Editing a nanobody against a Toprim domain-containing protein

The target, a Toprim domain-containing protein from Aneurinibacillus: MGKVIIVEGKTDKKRLEKVIAEPVEIICTHGTLSTGKLEDIYHRTGDCDVYIFVDEDASGKKLRSQLKHEFPNAYHLYTRRSYTEIARTPYEYLMKILRDAHIEVNEAVIL

The starting nanobody: QVQLQESGGGLVQAGGSLRLSCAASGTISSDAIMGWYRQAPGKERELVASIFDDGGTLYADSVKGRFTISRDNAKNTVYLQMNSLKPEDTAVYYCAVINFDRERPGEYYVYWGQGTQVTVSS

The predicted pose of the binder on its target:
Amino acid sequence: MGKVIIVEGKTDKKRLEKVIAEPVEIICTHGTLSTGKLEDIYHRTGDCDVYIFVDEDASGKKLRSQLKHEFPNAYHLYTRRSYTEIARTPYEYLMKILRDAHIEVNEAVIL
Amino acid sequence: QVQLQESGGGLVQAGGSLRLSCAASGTISSDAIMGWYRQAPGKERELVASIFDDGGTLYADSVKGRFTISRDNAKNTVYLQMNSLKPEDTAVYYCAVINFDRERPGEYYVYWGQGTQVTVSS
């Protein structure tokens, strides 16, 4: 079925969209998750494989914990603590994370 | 449609430097990726360097520390500064632009220049 990646913000979404080479819906939480926003995300994910990819700072860890509760079967993607944010993660490393999770990456940038 | 024009290639001795330029014209998306690729005789085309709209870069391991990619967004021009050149860098260098489809997220188109020869003599 399809794939959904849940990220924190629009910058994260834009970075991932450039390196992903298959249909993936990327949903931004835009910070704090309300019950209504969680229900909206849940309905948009349907039968998709869900991936949680958030920053490795305090707010990202809290968000990951909330999402883990709502999506217990979700896959979890992590950047290195030294990079902390998806926005500061080198594109080479983002592609490695995605490839290791069996998400197709844009080979045109590495041909 | 995107049109690409490379310049700056030539013959240089090992240890020397060259600067390649590529001017892009036409409909170029604001999130386009620009890059340099090369093809040596008898080999497949390979990435040399790419630069993203946010300034992030990718380099082939063989050129890290020696080559620097940069872009001038106002001129839609990408540059490749090549220092400490080696005979193994001899190839035709191609500029490329990866445009993303605004109507179909995740889809993209790649446009290639005609190439510029770089020859590094020992």

The site spans target helices around K18, Y91 and V109. In the binder's CDR2, F52 lies against target K18, V19 and Y91, while D53 and D54 form salt bridges with target K18 and R15, respectively. Binder L58 covers target Y91, E92 and V109. Framework residues Y37 and L47 hold the target's C-terminal end, and CDR3 reaches target K18, N106, A108 and V109.

All structures and outcomes here are computed, and none has been measured experimentally. Numbering is sequential along each chain and follows no antibody scheme. Each round edits the parent sequence, meaning the best binder so far.

1. D to G at position 31 and F to L at position 52 make the nanobody a worse predicted binder. Binder D31 only grazes target K18, whereas F52 rests on target K18, V19 and Y91. Leucine may cover that surface less well, but the variant cannot be placed reliably and the edits are not separated.

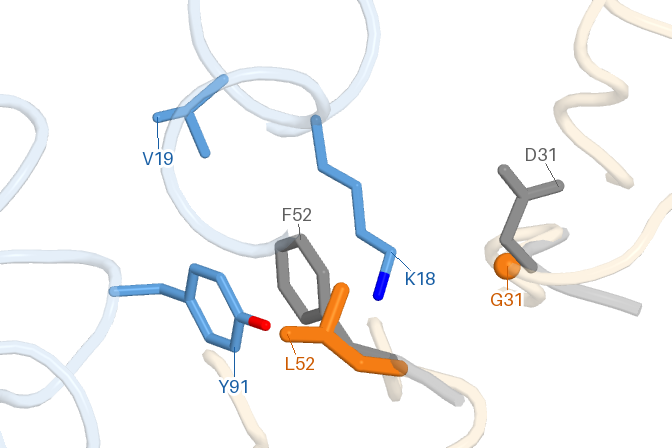
F to L at 52 and D to G at 31, overlaid on the parent pose near target K18, V19 and Y91, with old side chains gray, new ones orange and target residues blue. These views use one predicted model apiece and draw its polar contacts as dashes; the discussion ignores those that don't recur across predictions.

2. The variant with P to I at position 105 and V to T at position 110 gains predicted affinity. In CDR3, P105 has no consistent partner, but isoleucine reaches target E17, I20 and I26, plausibly burying nonpolar surface. Binder position 110 gives up a marginal contact with target A108. Elsewhere, binder L58 picks up target M95 and binder Y37 leaves target L111. Both edits carry forward, their separate contributions unknown.

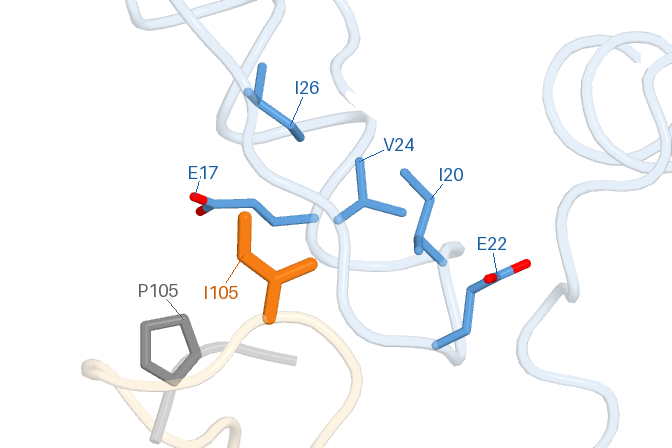
P to I at 105, with target E17, I20, E22, V24 and I26.

3. D to K at position 54, G to D at 106 and Y to E at 108 are strongly unfavorable for predicted binding. No dependable pose emerges. Lysine replaces the acid paired with target R15, aspartate arrives near target E22, and the ring against target N106 and A108 disappears. Charge repulsion and lost packing could both contribute.

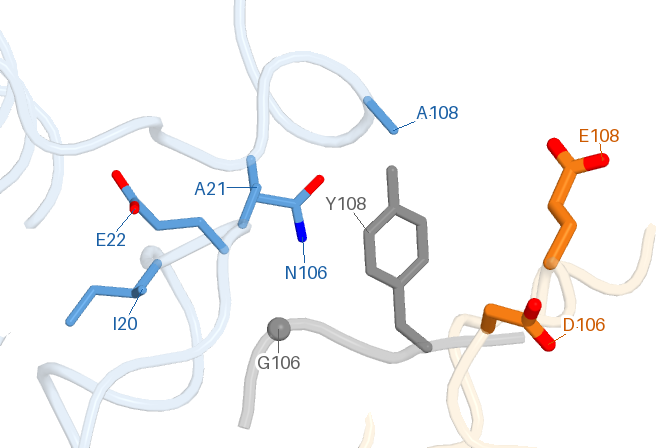
Y to E at 108 and G to D at 106, overlaid on the parent pose near target E22, N106 and A108.

4. Carrying I to F at position 98, F to W at 100 and Y to N at 108, the binder is predicted to greatly underperform the parent sequence. Its placement is uncertain. Larger CDR3 rings may crowd target V109 and K18, while asparagine offers target N106 and A108 much less surface than tyrosine.

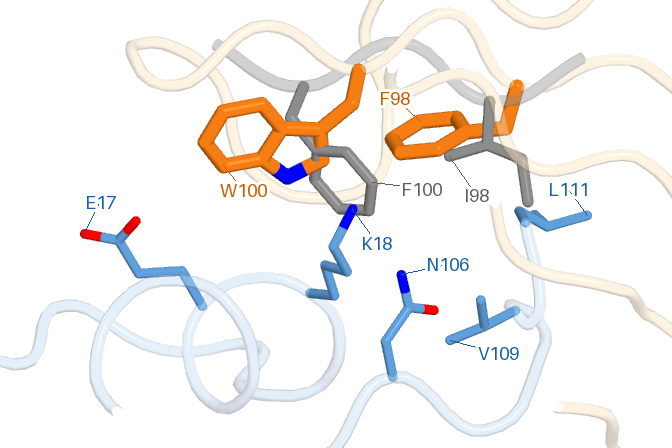
F to W at 100 and I to F at 98, with target K18, N106 and V109.

5. With F to M at position 52, D to T at 54 and G to L at 56, the modelled complex is far less tight. CDR2 loses its ring against target V19 and its charge opposite target R15, and adds bulk beside target Y91. Without a trustworthy pose, these effects cannot be untangled.

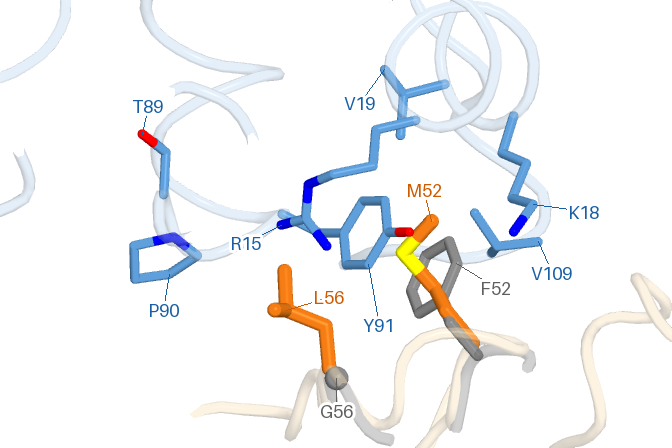
F to M at 52 and G to L at 56, overlaid on the parent pose near target K18, V19 and Y91.

6. Given I to F at position 33 and G to R at position 56, the variant is expected to fall far short of the parent sequence. Binder I33, in CDR1, contacts target V109, and binder G56 skims target Y91. The larger replacements may not fit, though the model settles on no clear arrangement.

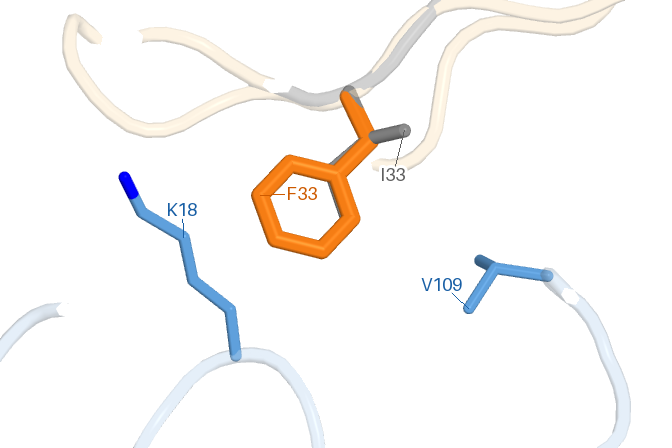
I to F at 33, overlaid on the parent pose near target K18 and V109.

7. G to A at position 56, D to P at 101 and I to G at 105 make predicted binding much worse. The pose is unresolved. Glycine removes the side chain lying on target E17, I20 and I26. Binder D101 has no regular target contact, but proline could reshape CDR3, and alanine adds a methyl near target Y91.

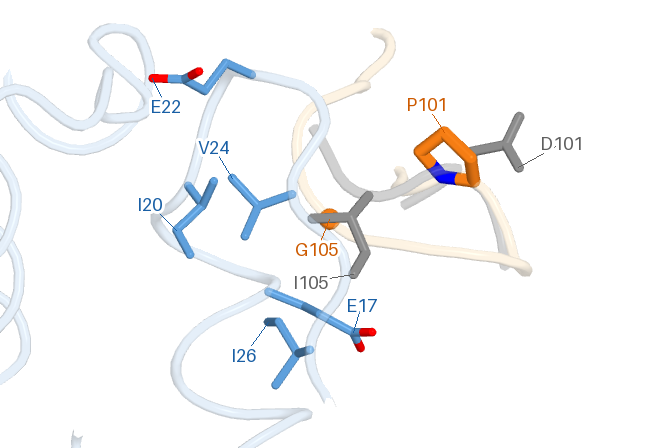
I to G at 105 and D to P at 101, with target E17, I20 and I26.

8. The variant with F to S at position 52 loses a great deal of predicted affinity. This edit isolates the ring that bridges target K18, V19 and Y91, and without it the binder has no convincing pose. A small polar serine presumably leaves that largely nonpolar surface uncovered.

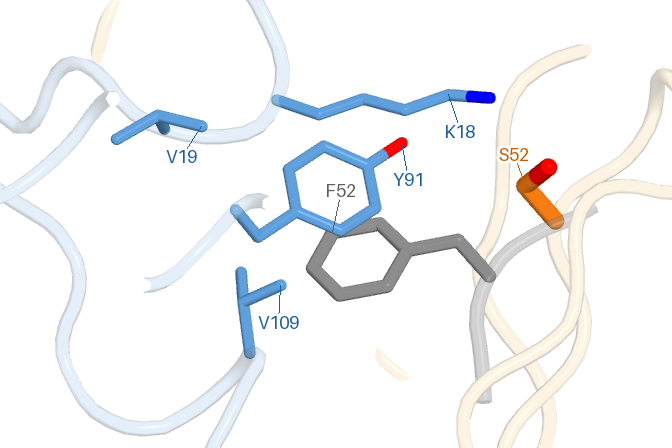
F to S at 52, with target K18, V19, Y91 and V109.

9. D to N at position 31, S to D at 50 and D to G at 53 are very unfavorable for computed binding. Acids near target K18 disappear, including its salt-bridge partner, binder D53, and a new one arrives beside nonpolar target V109. Either could be costly, but there is no reliable geometry to inspect.

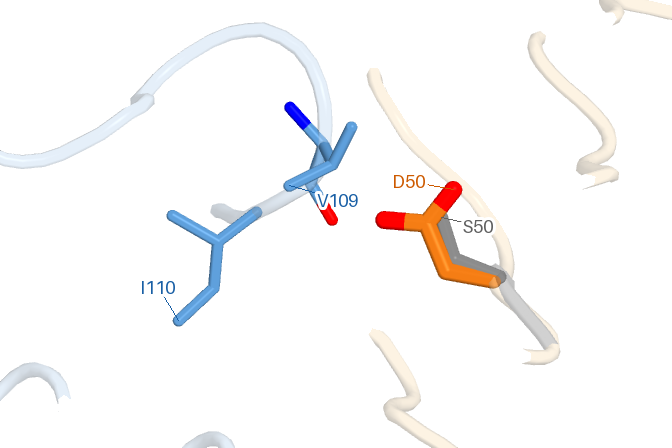
S to D at 50, overlaid on the parent pose near target V109 and I110.

10. The binder carrying Y to F at position 108 outperforms the parent sequence in predicted binding. Tyrosine hydrogen-bonds to target N106 and touches target A108. Phenylalanine gives those up, stays against target N106 and meets target K18 and I20, while binder F52 gains target V109. Dropping the hydroxyl apparently lets the ring settle on more hydrophobic surface. The edit is kept.

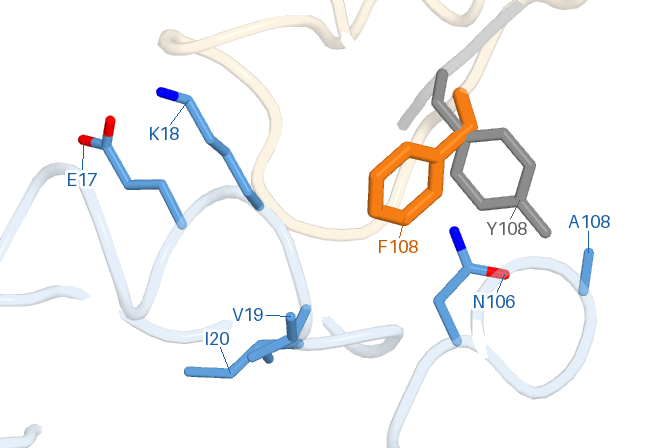
Y to F at 108, with target K18, I20, N106 and A108.

11. With R to H at position 102 and F to H at position 108, the complex is predicted to be less tight. Either residue at binder 102 just brushes target E17. Binder H108 withdraws from target K18 and I20 and only grazes target N106 and A108, and binder L47 loses target V109. The smaller, more polar ring is the likelier cause, though it is not tested alone.

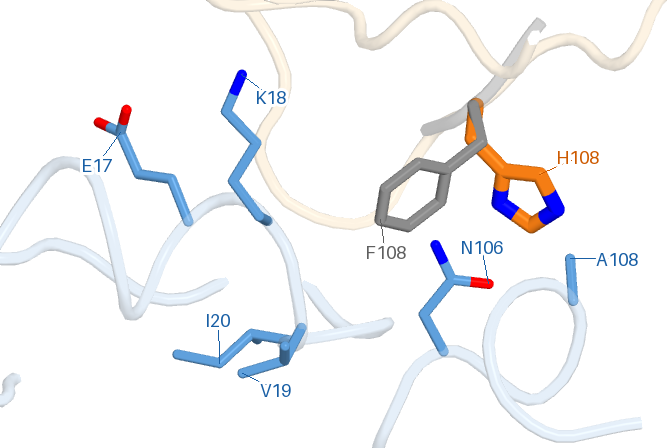
F to H at 108, with target K18, I20, N106 and A108.

12. Given S to V at position 50, L to I at 58 and Y to W at 59, the variant is expected to surpass the parent sequence. Binder I58 keeps target Y91 and E92 but drops M95 and V109. Binder position 50 still only skims target V109, and 59 still has no steady partner. Binder Y37 gains a hydrogen bond to the target V109 backbone and regains target L111, while binder L47 and F52 shed some packing. These mixed changes do not clearly explain the gain. All three edits carry forward.

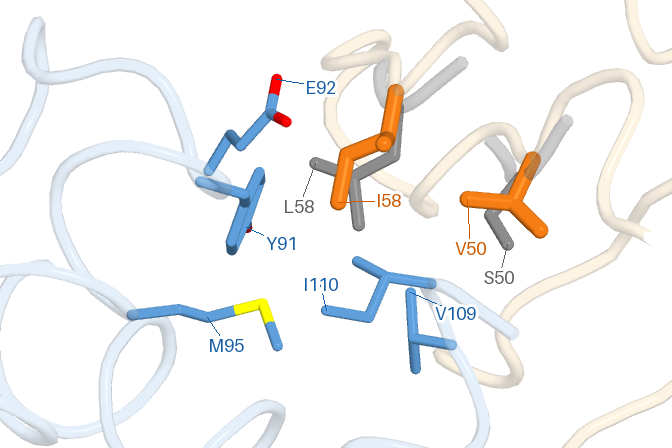
L to I at 58 and S to V at 50, with target Y91, E92, M95 and V109.

13. I to L at position 58 and I to P at position 105, both reversions, make predicted binding worse. Leucine recovers target V109, but proline trades the packing against target E17, I20 and I26 for glancing contact with target E22 and P23. That suggests binder I105 matters, although leucine may share the cost.

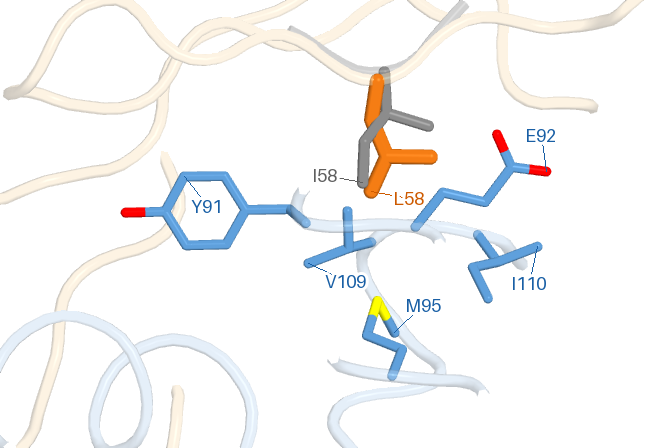
I to L at 58, with target Y91, E92 and V109.

14. The variant with D to S at position 53 and I to R at position 58 loses predicted affinity heavily. It cannot be positioned with confidence. Serine cannot keep the salt bridge to target K18, and any attraction between arginine and target E92 evidently fails to rescue the pair.

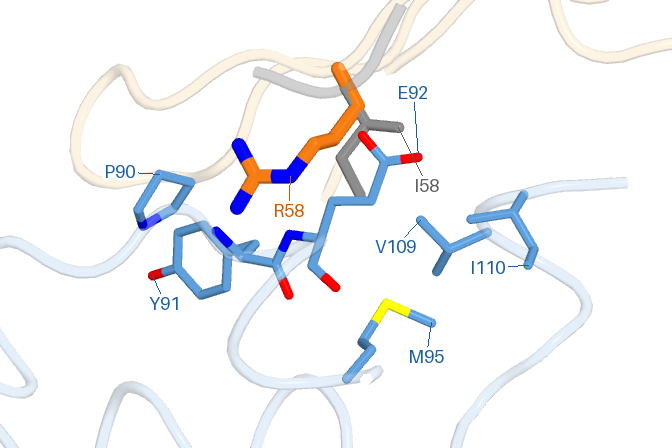
I to R at 58, overlaid on the parent pose near target Y91, E92 and M95.

15. I to H at position 58 is strongly unfavorable for modelled binding. Histidine keeps target E92 but leaves Y91. Binder Y37 loses its hold on target V109 and L111, and binder L47 shifts from target I110 to L111. A polar ring seems to fit poorly here, with effects reaching the framework.

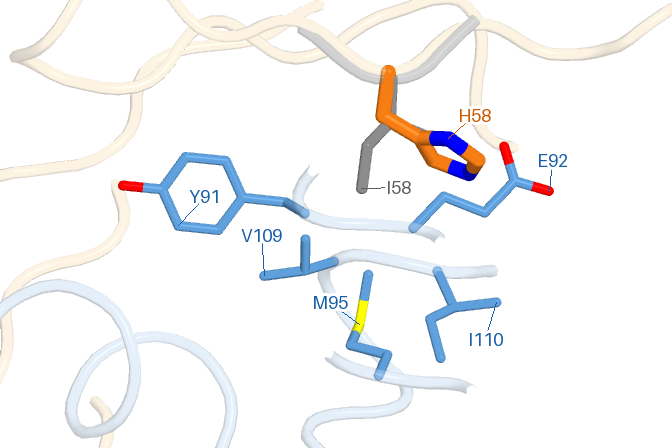
I to H at 58, with target Y91, E92, V109 and I110.

16. Carrying G to V at position 56, I to Y at 98 and F to H at 100, the binder is predicted to fare far worse than the parent sequence. No firm pose results. Valine and tyrosine may crowd target Y91 and V109, respectively, and histidine may suit the aliphatic stem of target K18 less well than phenylalanine.

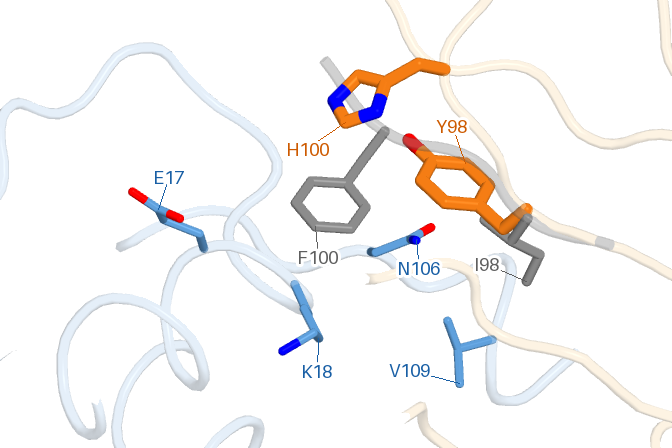
I to Y at 98 and F to H at 100, overlaid on the parent pose near target K18 and V109.

17. With F to L at position 108, the computed complex is much less tight. In the current parent sequence, the ring spreads over target K18, V19, I20, A21 and N106, of which leucine retains only N106. Hydrophobicity alone appears insufficient, and a broad, flat ring is probably what this surface needs.

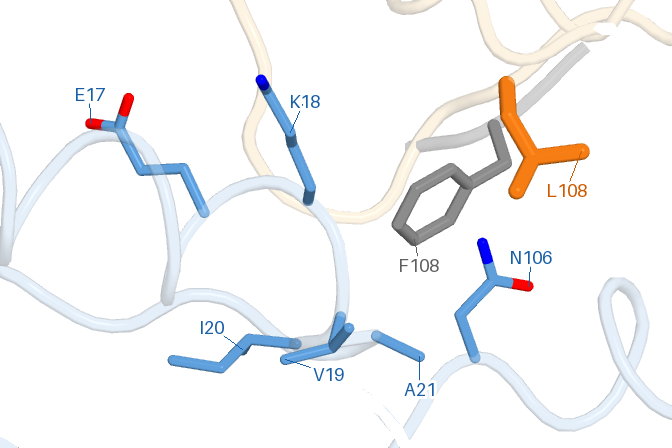
F to L at 108, with target K18, V19, I20, A21 and N106.

18. Given I to N at position 58, the variant is expected to fall far below the parent sequence. Asparagine hydrogen-bonds to the target V109 backbone but abandons target Y91 and E92. Binder Y37 loses its own bond to that residue and its contact with target L111, and binder F108 leaves target K18. The new hydrogen bond seems a poor exchange for what is lost.

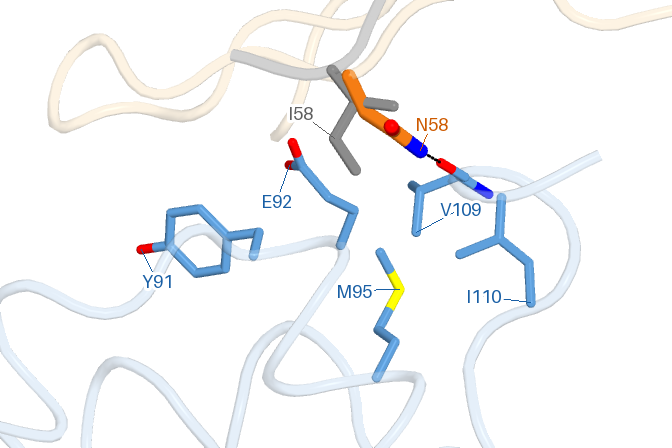
I to N at 58, with target Y91, E92 and V109.

The best design is the one from round 12, predicted to bind far better than the start. It carries S to V at 50, L to I at 58, Y to W at 59, P to I at 105, Y to F at 108 and V to T at 110.

Its sequence: QVQLQESGGGLVQAGGSLRLSCAASGTISSDAIMGWYRQAPGKERELVAVIFDDGGTIWADSVKGRFTISRDNAKNTVYLQMNSLKPEDTAVYYCAVINFDRERIGEFYTYWGQGTQVTVSS

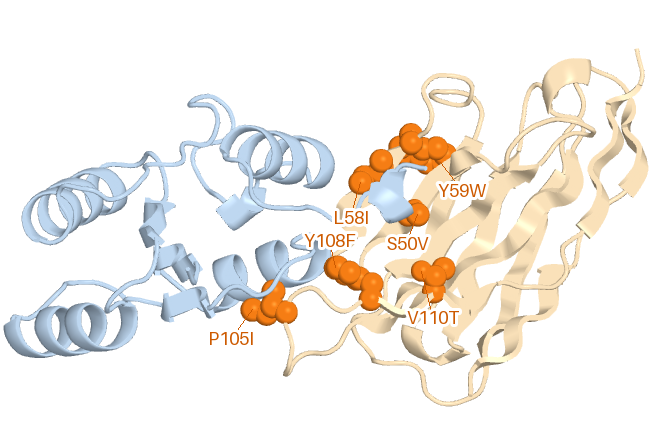
The whole final complex, with the target pale blue, the binder pale orange and side chains that differ from the start as orange spheres.

The predictions favor well-shaped nonpolar side chains over target K18 to A21 and Y91. Single edits make the clearest case for three binder positions: phenylalanine at 52, phenylalanine at 108, and a branched aliphatic residue such as isoleucine at 58. Combined edits suggest, less firmly, isoleucine at 105 to reach target I20 and I26, acids at 53 and 54 facing target K18 and R15, and keeping binder I98 and F100. Framework Y37 and L47 hold the target's C-terminal end but are never edited.

The predictions disfavor serine at binder position 52, leucine at 108 and polar residues at 58, even one that adds a hydrogen bond. Every variant that enlarges binder G56 also does much worse, though always alongside other edits, so glycine is the cautious choice there.